# Designing a minibinder for YbaQ

The target, from the putative bacterial HTH-type transcriptional regulator YbaQ: MTTIKWPHPGEVLLEDFLKPMAISQYRLAHEIGVVPRRINEIVKGQRAITADTALRLGIFFGTGAESWMNLQSDYELRQAKLKITKILSSIRTFDQIIA

The 94-residue starting binder: SLEEKAEKLAKILEERYGIERVPFNIYLLPGPPPPLKIKLIRNKETGETLLFVDVGLPGEGDEPNYVIIIIQVEDDPELIEEIKELVREIFTSN

This is the structural model for those sequences.
């Protein structure tokens, strides 16, 4: 049985790249030219993957930046939906007010 | 259909190759549909090897149109090529 999920991008970095590839957060930070705290905060879910970081990760792993940006964007959208569910339900569609 | 293709791949990987970590490595995303990308990522110091798959199909509405699949594999060139061909067949057929 297969489970499909929508992860935090830092979880993907840690669980699907760093751990399986036996690459430490320290080593990754060194290789892509960032301070280790940036990587640590990303994997803990405390820091967003910015375009700058996505480009660096995309080159290092060969994934391209777009994959990291999509993971981050999806996470932010899901988190925002949870926070503003009431406000969203009160927004009328364009068709409801212009037609 | 992207979800169906991802489930098909996961079932084949498990039944044919015994790859049990696939469900944890398949991510369905909304986003611009990239062309199929299959990358082999290898840690030369340890031999640890990943097959990274990044693919999208044009879609509409709220349905997912982008998938990331990350497969931890043995460093076996024949097996890797078989899996690459399986991925191409599943995600480029229709």
């Amino acid at each position: 049985m297969t489970t499909i999920k929508w992860p935090h991008p830092g979880e993907v970095l840690l669980e699907d790249f760093l751990k399986p590839m036996a690459i430490s957060q320290y080593r990754l930070a060194h290789e892509i030219g960032v301070v280790p705290r940036r990587i640590n905060e990303i994997v803990k879910g405390q820091r967003a993957i910015t375009a700058d970081t996505a480009l660096r990760l995309g080159i290092f792993f060969g994934t391209g930046a777009e994959s990291w940006m999509n993971l981050q964007s999806d996470y932010e959208l899901r988190q925002a939906k949870l926070k503003i569910t009431k406000i969203l339900s009160s927004i009328r569609t364009f068709d409801q007010i212009i037609a | 259909s992207l979800e169906e293709k991802a489930e098909k791949l996961a079932k084949i990987l498990e039944e044919r190759y015994g790859i049990e970590r696939v469900p944890f490595n398949i991510y369905l995303l909304p986003g611009p549909p990239p062309p199929l990308k299959i990358k082999l990522i290898r840690n030369k110091e340890t031999g640890e090897t990943l097959l990274f798959v990044d693919v999208g199909l044009p879609g509409e509405g709220d349905e997912p149109n982008y998938v990331i699949i990350i497969i931890q594999v043995e460093d076996d060139p024949e097996l890797i090529e078989e899996i690459k061909e399986l991925v191409r067949e599943i995600f480029t057929s229709n």

The binder lays its strands across a largely helical site, where hydrophobic target residues F17, M21 and L71 lie among the polar D16, S67, N70 and D74. All structures, and every verdict on whether binding rises, falls or holds, are computed rather than measured.

Each mutant is made from the template, the best design so far. Residues belong to the binder unless assigned to the target.

## 1. F24Y and Y27Q

In strand 1, F24 has no lasting target contact, while Y27 touches target P7 and V12 and hydrogen-bonds to target D16. What do F24Y and Y27Q do together?

Computed binding goes down, and no reliable pose emerges. Losing the Y27 ring is the likelier cause, though neither edit is tested alone.

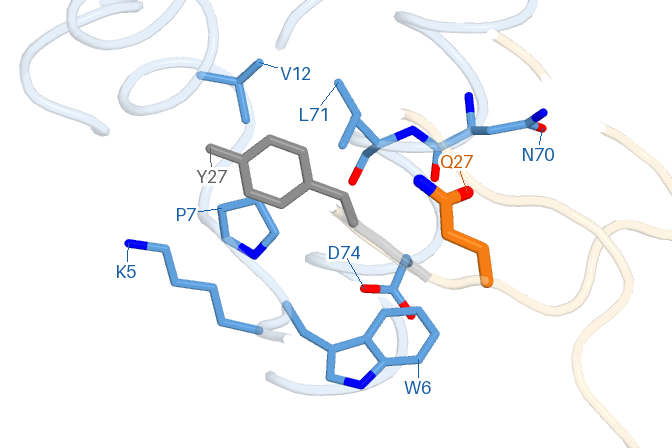
Y27Q overlaid on the template's pose, with the old side chain gray, the new one orange and target residues, including P7 and V12, blue. Throughout, dashed lines are the polar contacts of just the one model drawn; the discussion ignores those that don't recur across predictions.

## 2. I68R

I68, in strand 4, rests against target S67 and L71. How does I68R fare?

It lowers computed binding and leaves the binder's placement uncertain. A long, charged side chain probably sits poorly against the target's leucine.

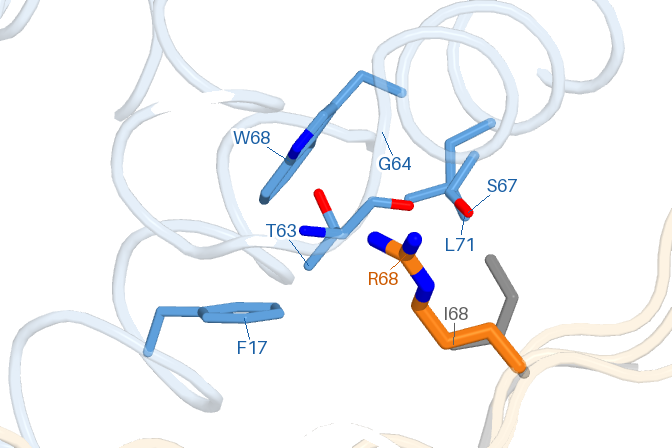
I68R overlaid on the template's pose, near target F17, S67 and L71.

## 3. F52E

F52, in strand 3, lies against target F17 and T63. What follows from F52E?

Computed binding falls, with no dependable pose. Glutamate presumably trades aromatic packing for a charge that is costly to bury.

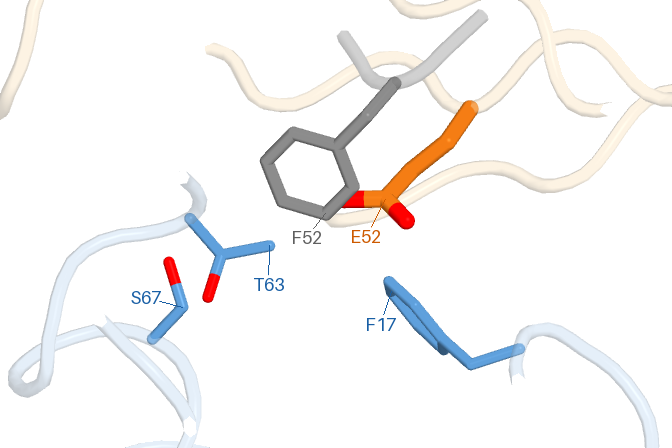
F52E with target F17, T63 and S67.

## 4. F52H

F52H offers the same target residues, F17 and T63, a different ring. What happens?

Again computed binding drops and the pose is unresolved. Both replacements are more polar than phenylalanine, suggesting that this spot needs hydrophobicity and that a ring alone is insufficient.

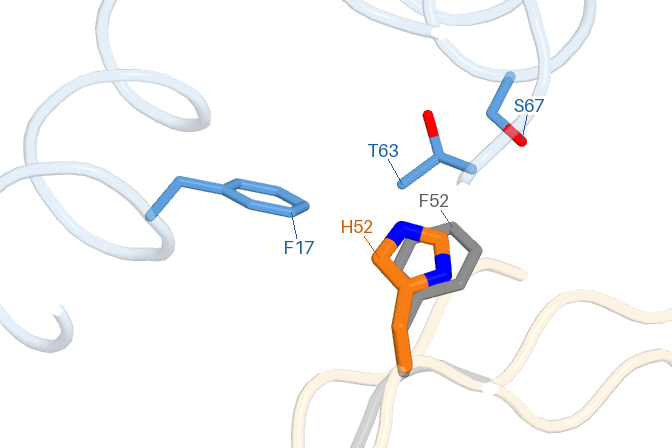
F52H overlaid on the template's pose, beside target F17, T63 and S67.

## 5. L28G

L28, in strand 1, only grazes target I4, K5 and W6. Does L28G matter?

Computed binding goes down, and the binder cannot be placed reliably. Glycine removes the side chain and may also loosen the strand.

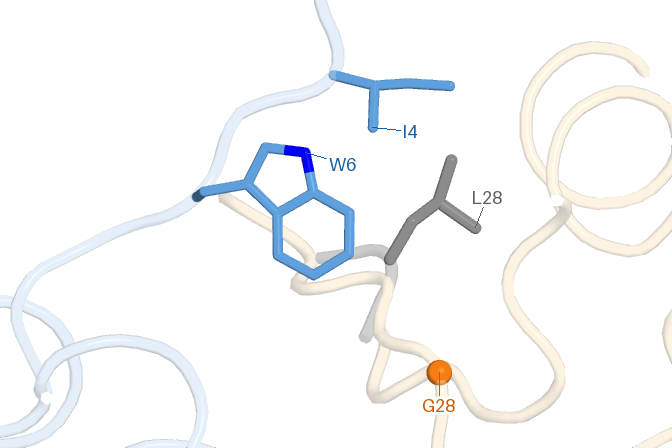
L28G overlaid on the template's pose, with target I4 and W6.

## 6. L28M

What if L28M puts methionine at that light contact with target I4, K5 and W6?

This also reduces computed binding, leaving no trustworthy pose. Leucine's branched shape may matter, although its faint contacts do not explain either loss.

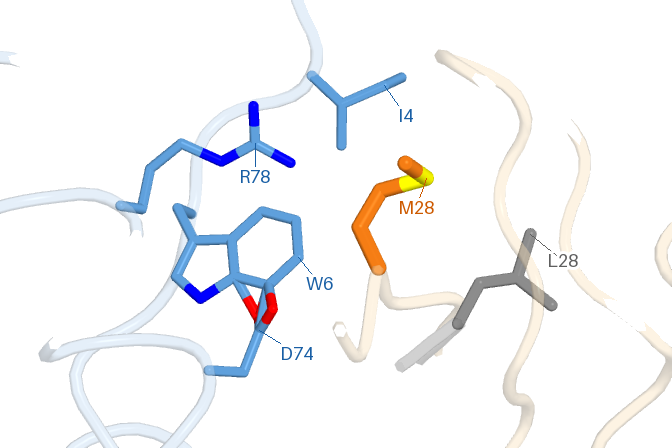
L28M with target I4, W6, D74 and R78.

## 7. Q72P

Q72, in strand 4, brushes target P20. What is the effect of Q72P?

Computed binding declines, and the docking is uncertain. Proline lacks a backbone NH and restricts the chain, so it may distort the strand.

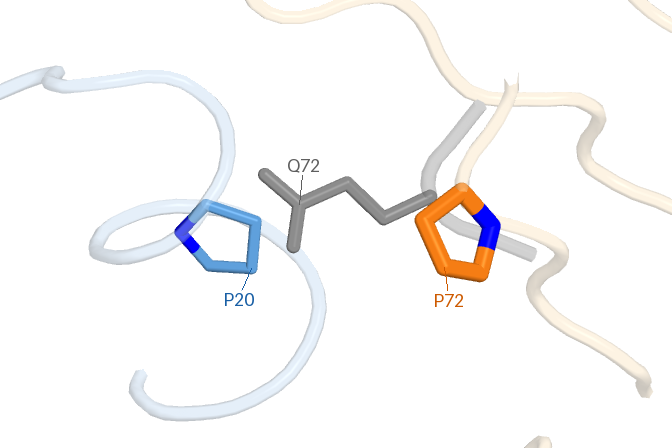
Q72P overlaid on the template's pose, near target P20.

## 8. Y66E

Y66, in strand 4, hydrogen-bonds to target S67 and leans on target N70. How does Y66E compare?

Computed binding goes up, and this mutant becomes the template. E66 hydrogen-bonds to target N70, while target S67 gains a hydrogen bond from K37 and packing from F52. Removing the bulky ring may let these neighbors settle closer.

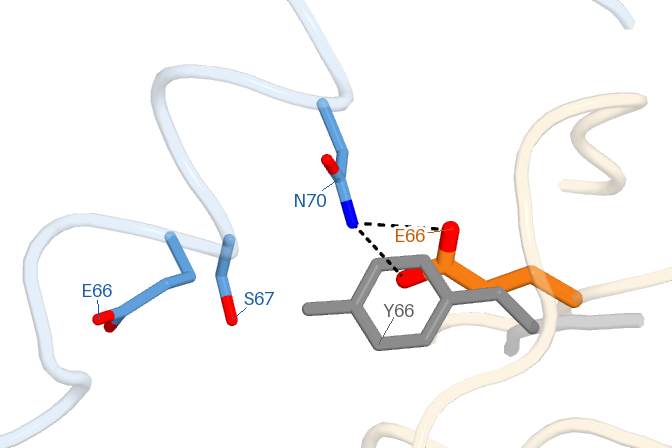
Y66E with the target's own E66, S67 and N70.

## 9. E3N and P30N

E3, in helix 1, makes no consistent target contact, and loop residue P30 rests on target D74. What comes of E3N with P30N?

Computed binding rises sharply, and both edits enter the template. N3 grazes target I4, and N30 makes a backbone hydrogen bond to target D74. Replacing proline frees a backbone NH, a plausible explanation, but the two contributions cannot be separated.

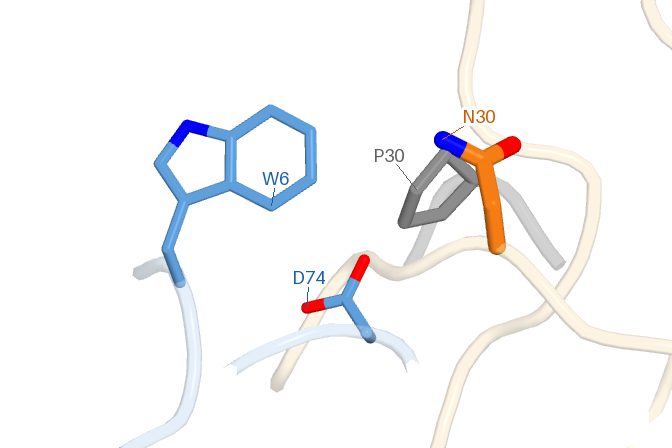
P30N with target W6 and D74.

## 10. L50D

L50, in strand 3, nestles against target F17 and M21. What does L50D do?

Computed binding drops steeply, with no credible pose. Short, charged aspartate is probably a poor partner for these nonpolar side chains.

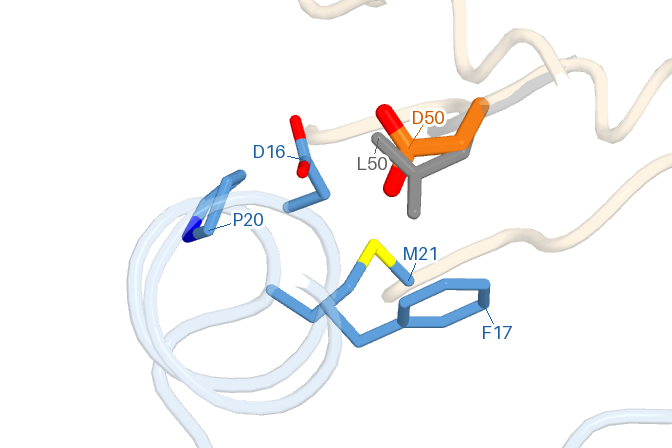
L50D overlaid on the template's pose, near target D16, F17, P20 and M21.

## 11. L28R and L50F

L28 now packs against target I4 and shares a backbone hydrogen bond with target K5, while L50 meets target F17 and M21. How do L28R and L50F fare together?

The pair sends computed binding far down and leaves the pose undetermined. Charge beside target I4 or crowding near target M21 could be responsible, but neither edit is isolated.

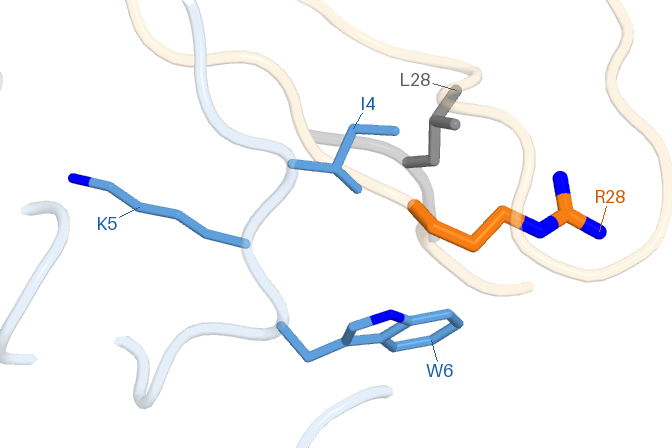
L28R with target I4, K5 and W6.

## 12. E66T

E66 touches and hydrogen-bonds to target N70. What changes with E66T?

Computed binding stays about level, and the template keeps E66. T66 has no persistent target contact, so the gain from Y66E probably owes more to removing tyrosine than to glutamate's hydrogen bond.

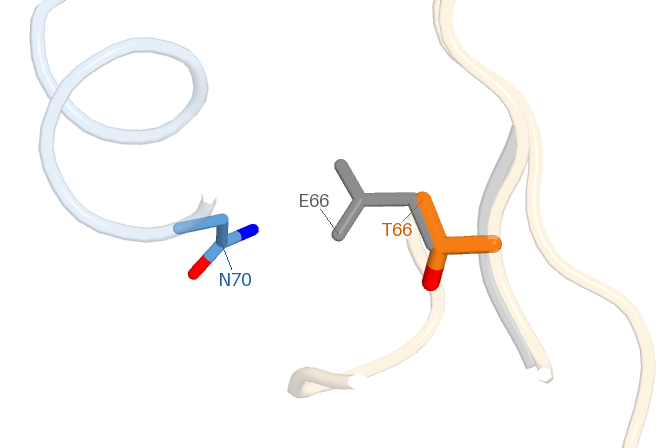
E66T with target N70.

## 13. I26Q

I26, in strand 1, pairs its backbone with those of target T3 and K5 and packs against target I4. What results from I26Q?

Computed binding goes down. Q26 only skims target M1 through I4, without the backbone bonds. Y27 trades target K5 for target I4, which L28 stops packing against. Beta-branched isoleucine likely helps keep the two chains' strands paired.

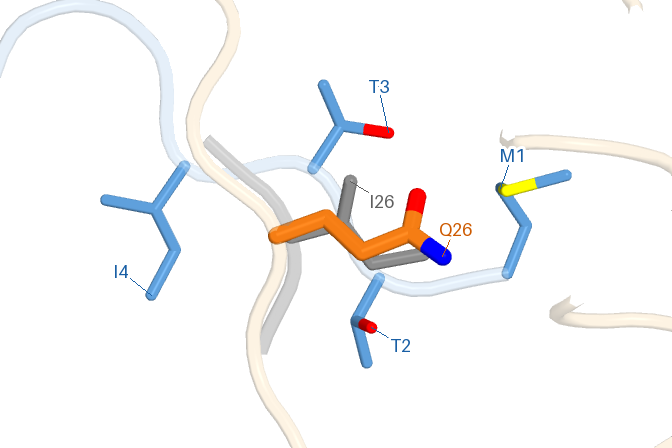
I26Q with target M1, T2, T3 and I4.

## 14. K39A and D54F

K39, in strand 2, just reaches target G62, and D54, in strand 3, hydrogen-bonds to target S67. What happens with K39A and D54F?

There is a large fall in computed binding. A39 makes no stable contact, F54 only brushes target N70, and target S67 loses its bonds to both D54 and K37. Disruption of this polar network is the likely cause, though K39A may contribute.

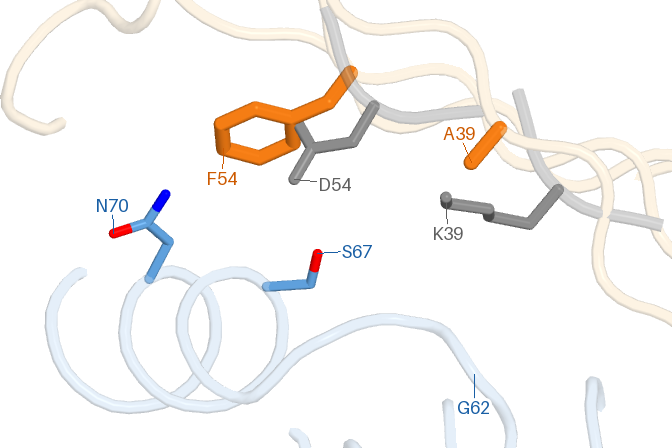
D54F and K39A with target G62, S67 and N70.

## 15. I68N

In the current template, I68 sits against target L71. How does I68N turn out?

Computed binding plunges, and no pose is dependable. Taken with I68R, this suggests that target L71 needs a nonpolar partner.

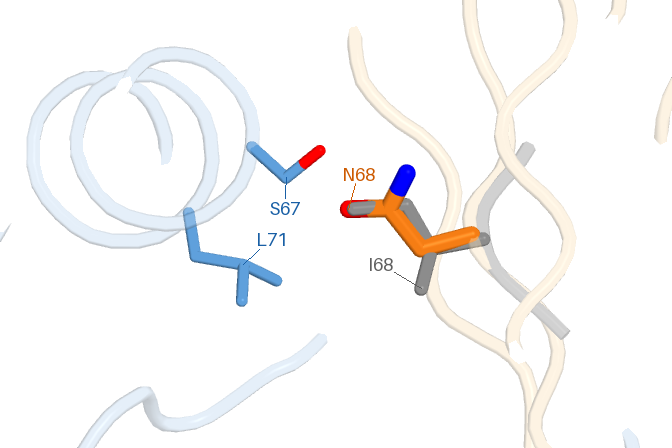
I68N overlaid on the template's pose, beside target S67 and L71.

## 16. L50Y

L50 still contacts target F17 and M21. What does L50Y bring?

Computed binding goes down markedly. Y50 touches target M21 and hydrogen-bonds to the backbone of target P20, but loses target F17. The pose shifts: I26 gains contacts with target T2 through I4, while Y27, L28 and E48 lose packing against target K5, I4 and M21, respectively. The ring seems too large for leucine's place.

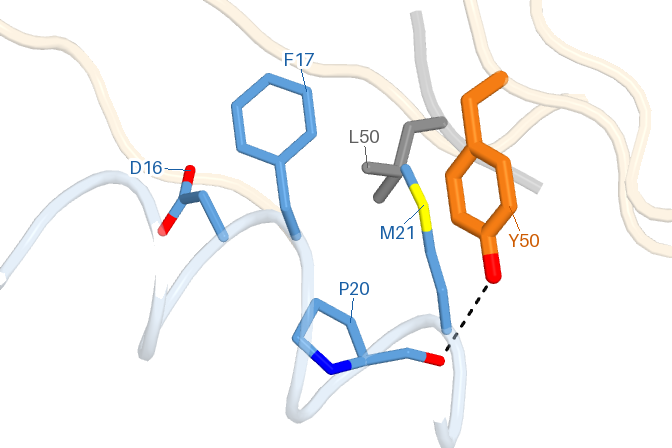
L50Y with target D16, F17, P20 and M21.

## 17. P32D

Loop residue P32 lightly contacts target N70. What is the effect of P32D?

It raises computed binding and joins the template. D32 forms a backbone hydrogen bond to target N70, so the benefit may come from freeing the backbone more than from adding charge.

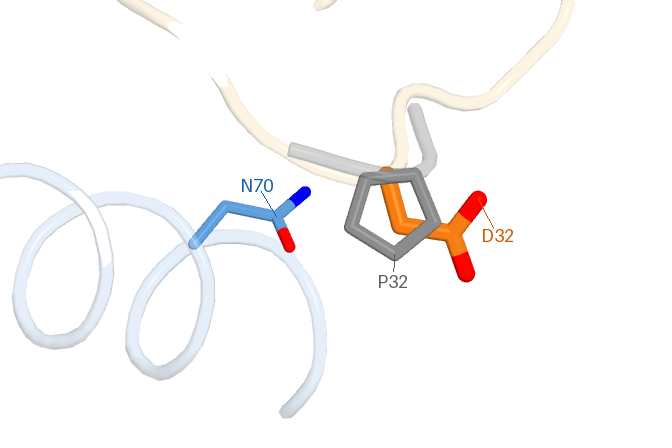
P32D with target N70.

## 18. N25I

N25, in strand 1, lies against target D16 and hydrogen-bonds to it. How does N25I compare?

Computed binding is essentially unchanged, so N25 stays. I25 packs against target T2 and I4 instead, I26 adds backbone bonds to both, and A10 meets target M1. These gains may offset the lost bond.

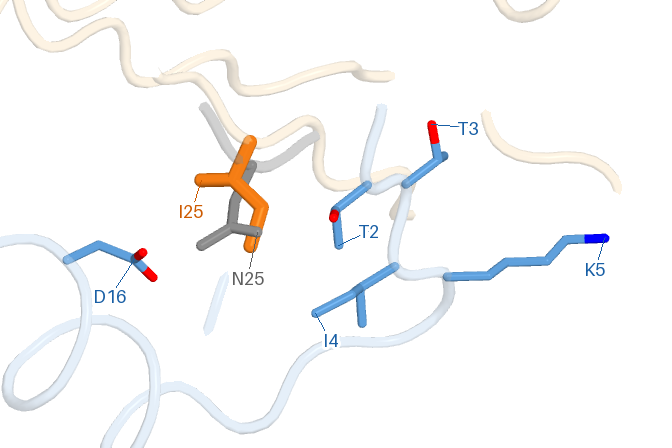
N25I with target T2, T3, I4, K5 and D16.

## The resulting design

Mutant 17 is the best overall, carrying E3N, P30N, P32D and Y66E. Its interface is confidently predicted, and its computed binding is far above that of the start.

Its sequence: SLNEKAEKLAKILEERYGIERVPFNIYLLNGDPPPLKIKLIRNKETGETLLFVDVGLPGEGDEPNEVIIIIQVEDDPELIEEIKELVREIFTSN

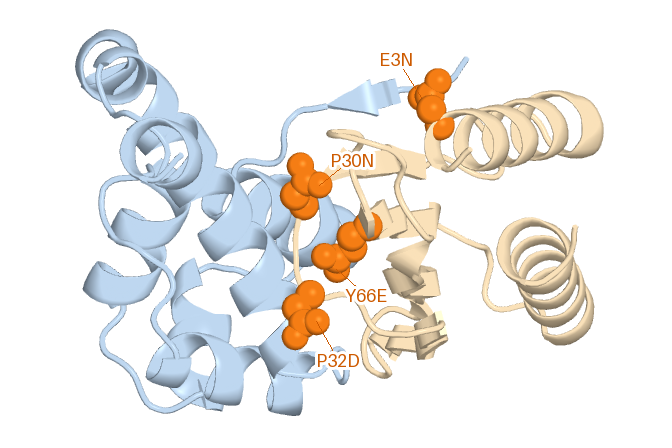
The final complex, with the target pale blue, the binder pale orange and side chains that differ from the start as orange spheres.

## What YbaQ wants from a binder

The predictions favor a hydrophobic center of the right size: leucine at 50 against target F17 and M21, phenylalanine at 52 against target F17, and isoleucine at 68 against target L71. In strand 1, they favor I26 and L28 alongside the target's N-terminal strand, and probably the Y27 ring over target P7 and V12.

Around that center, they appear to favor K37 and D54 bonding to target S67, and a loop whose backbone at 30 and 32 can bond to target D74 and N70. The evidence at 30 and 54 comes only from paired edits. Position 66 does better with glutamate or threonine than with tyrosine, and position 25 accepts asparagine or isoleucine.

The predictions argue against polar or charged residues in the center, a bulky ring at 50, glutamine at 26, glycine or methionine at 28, and proline at 72.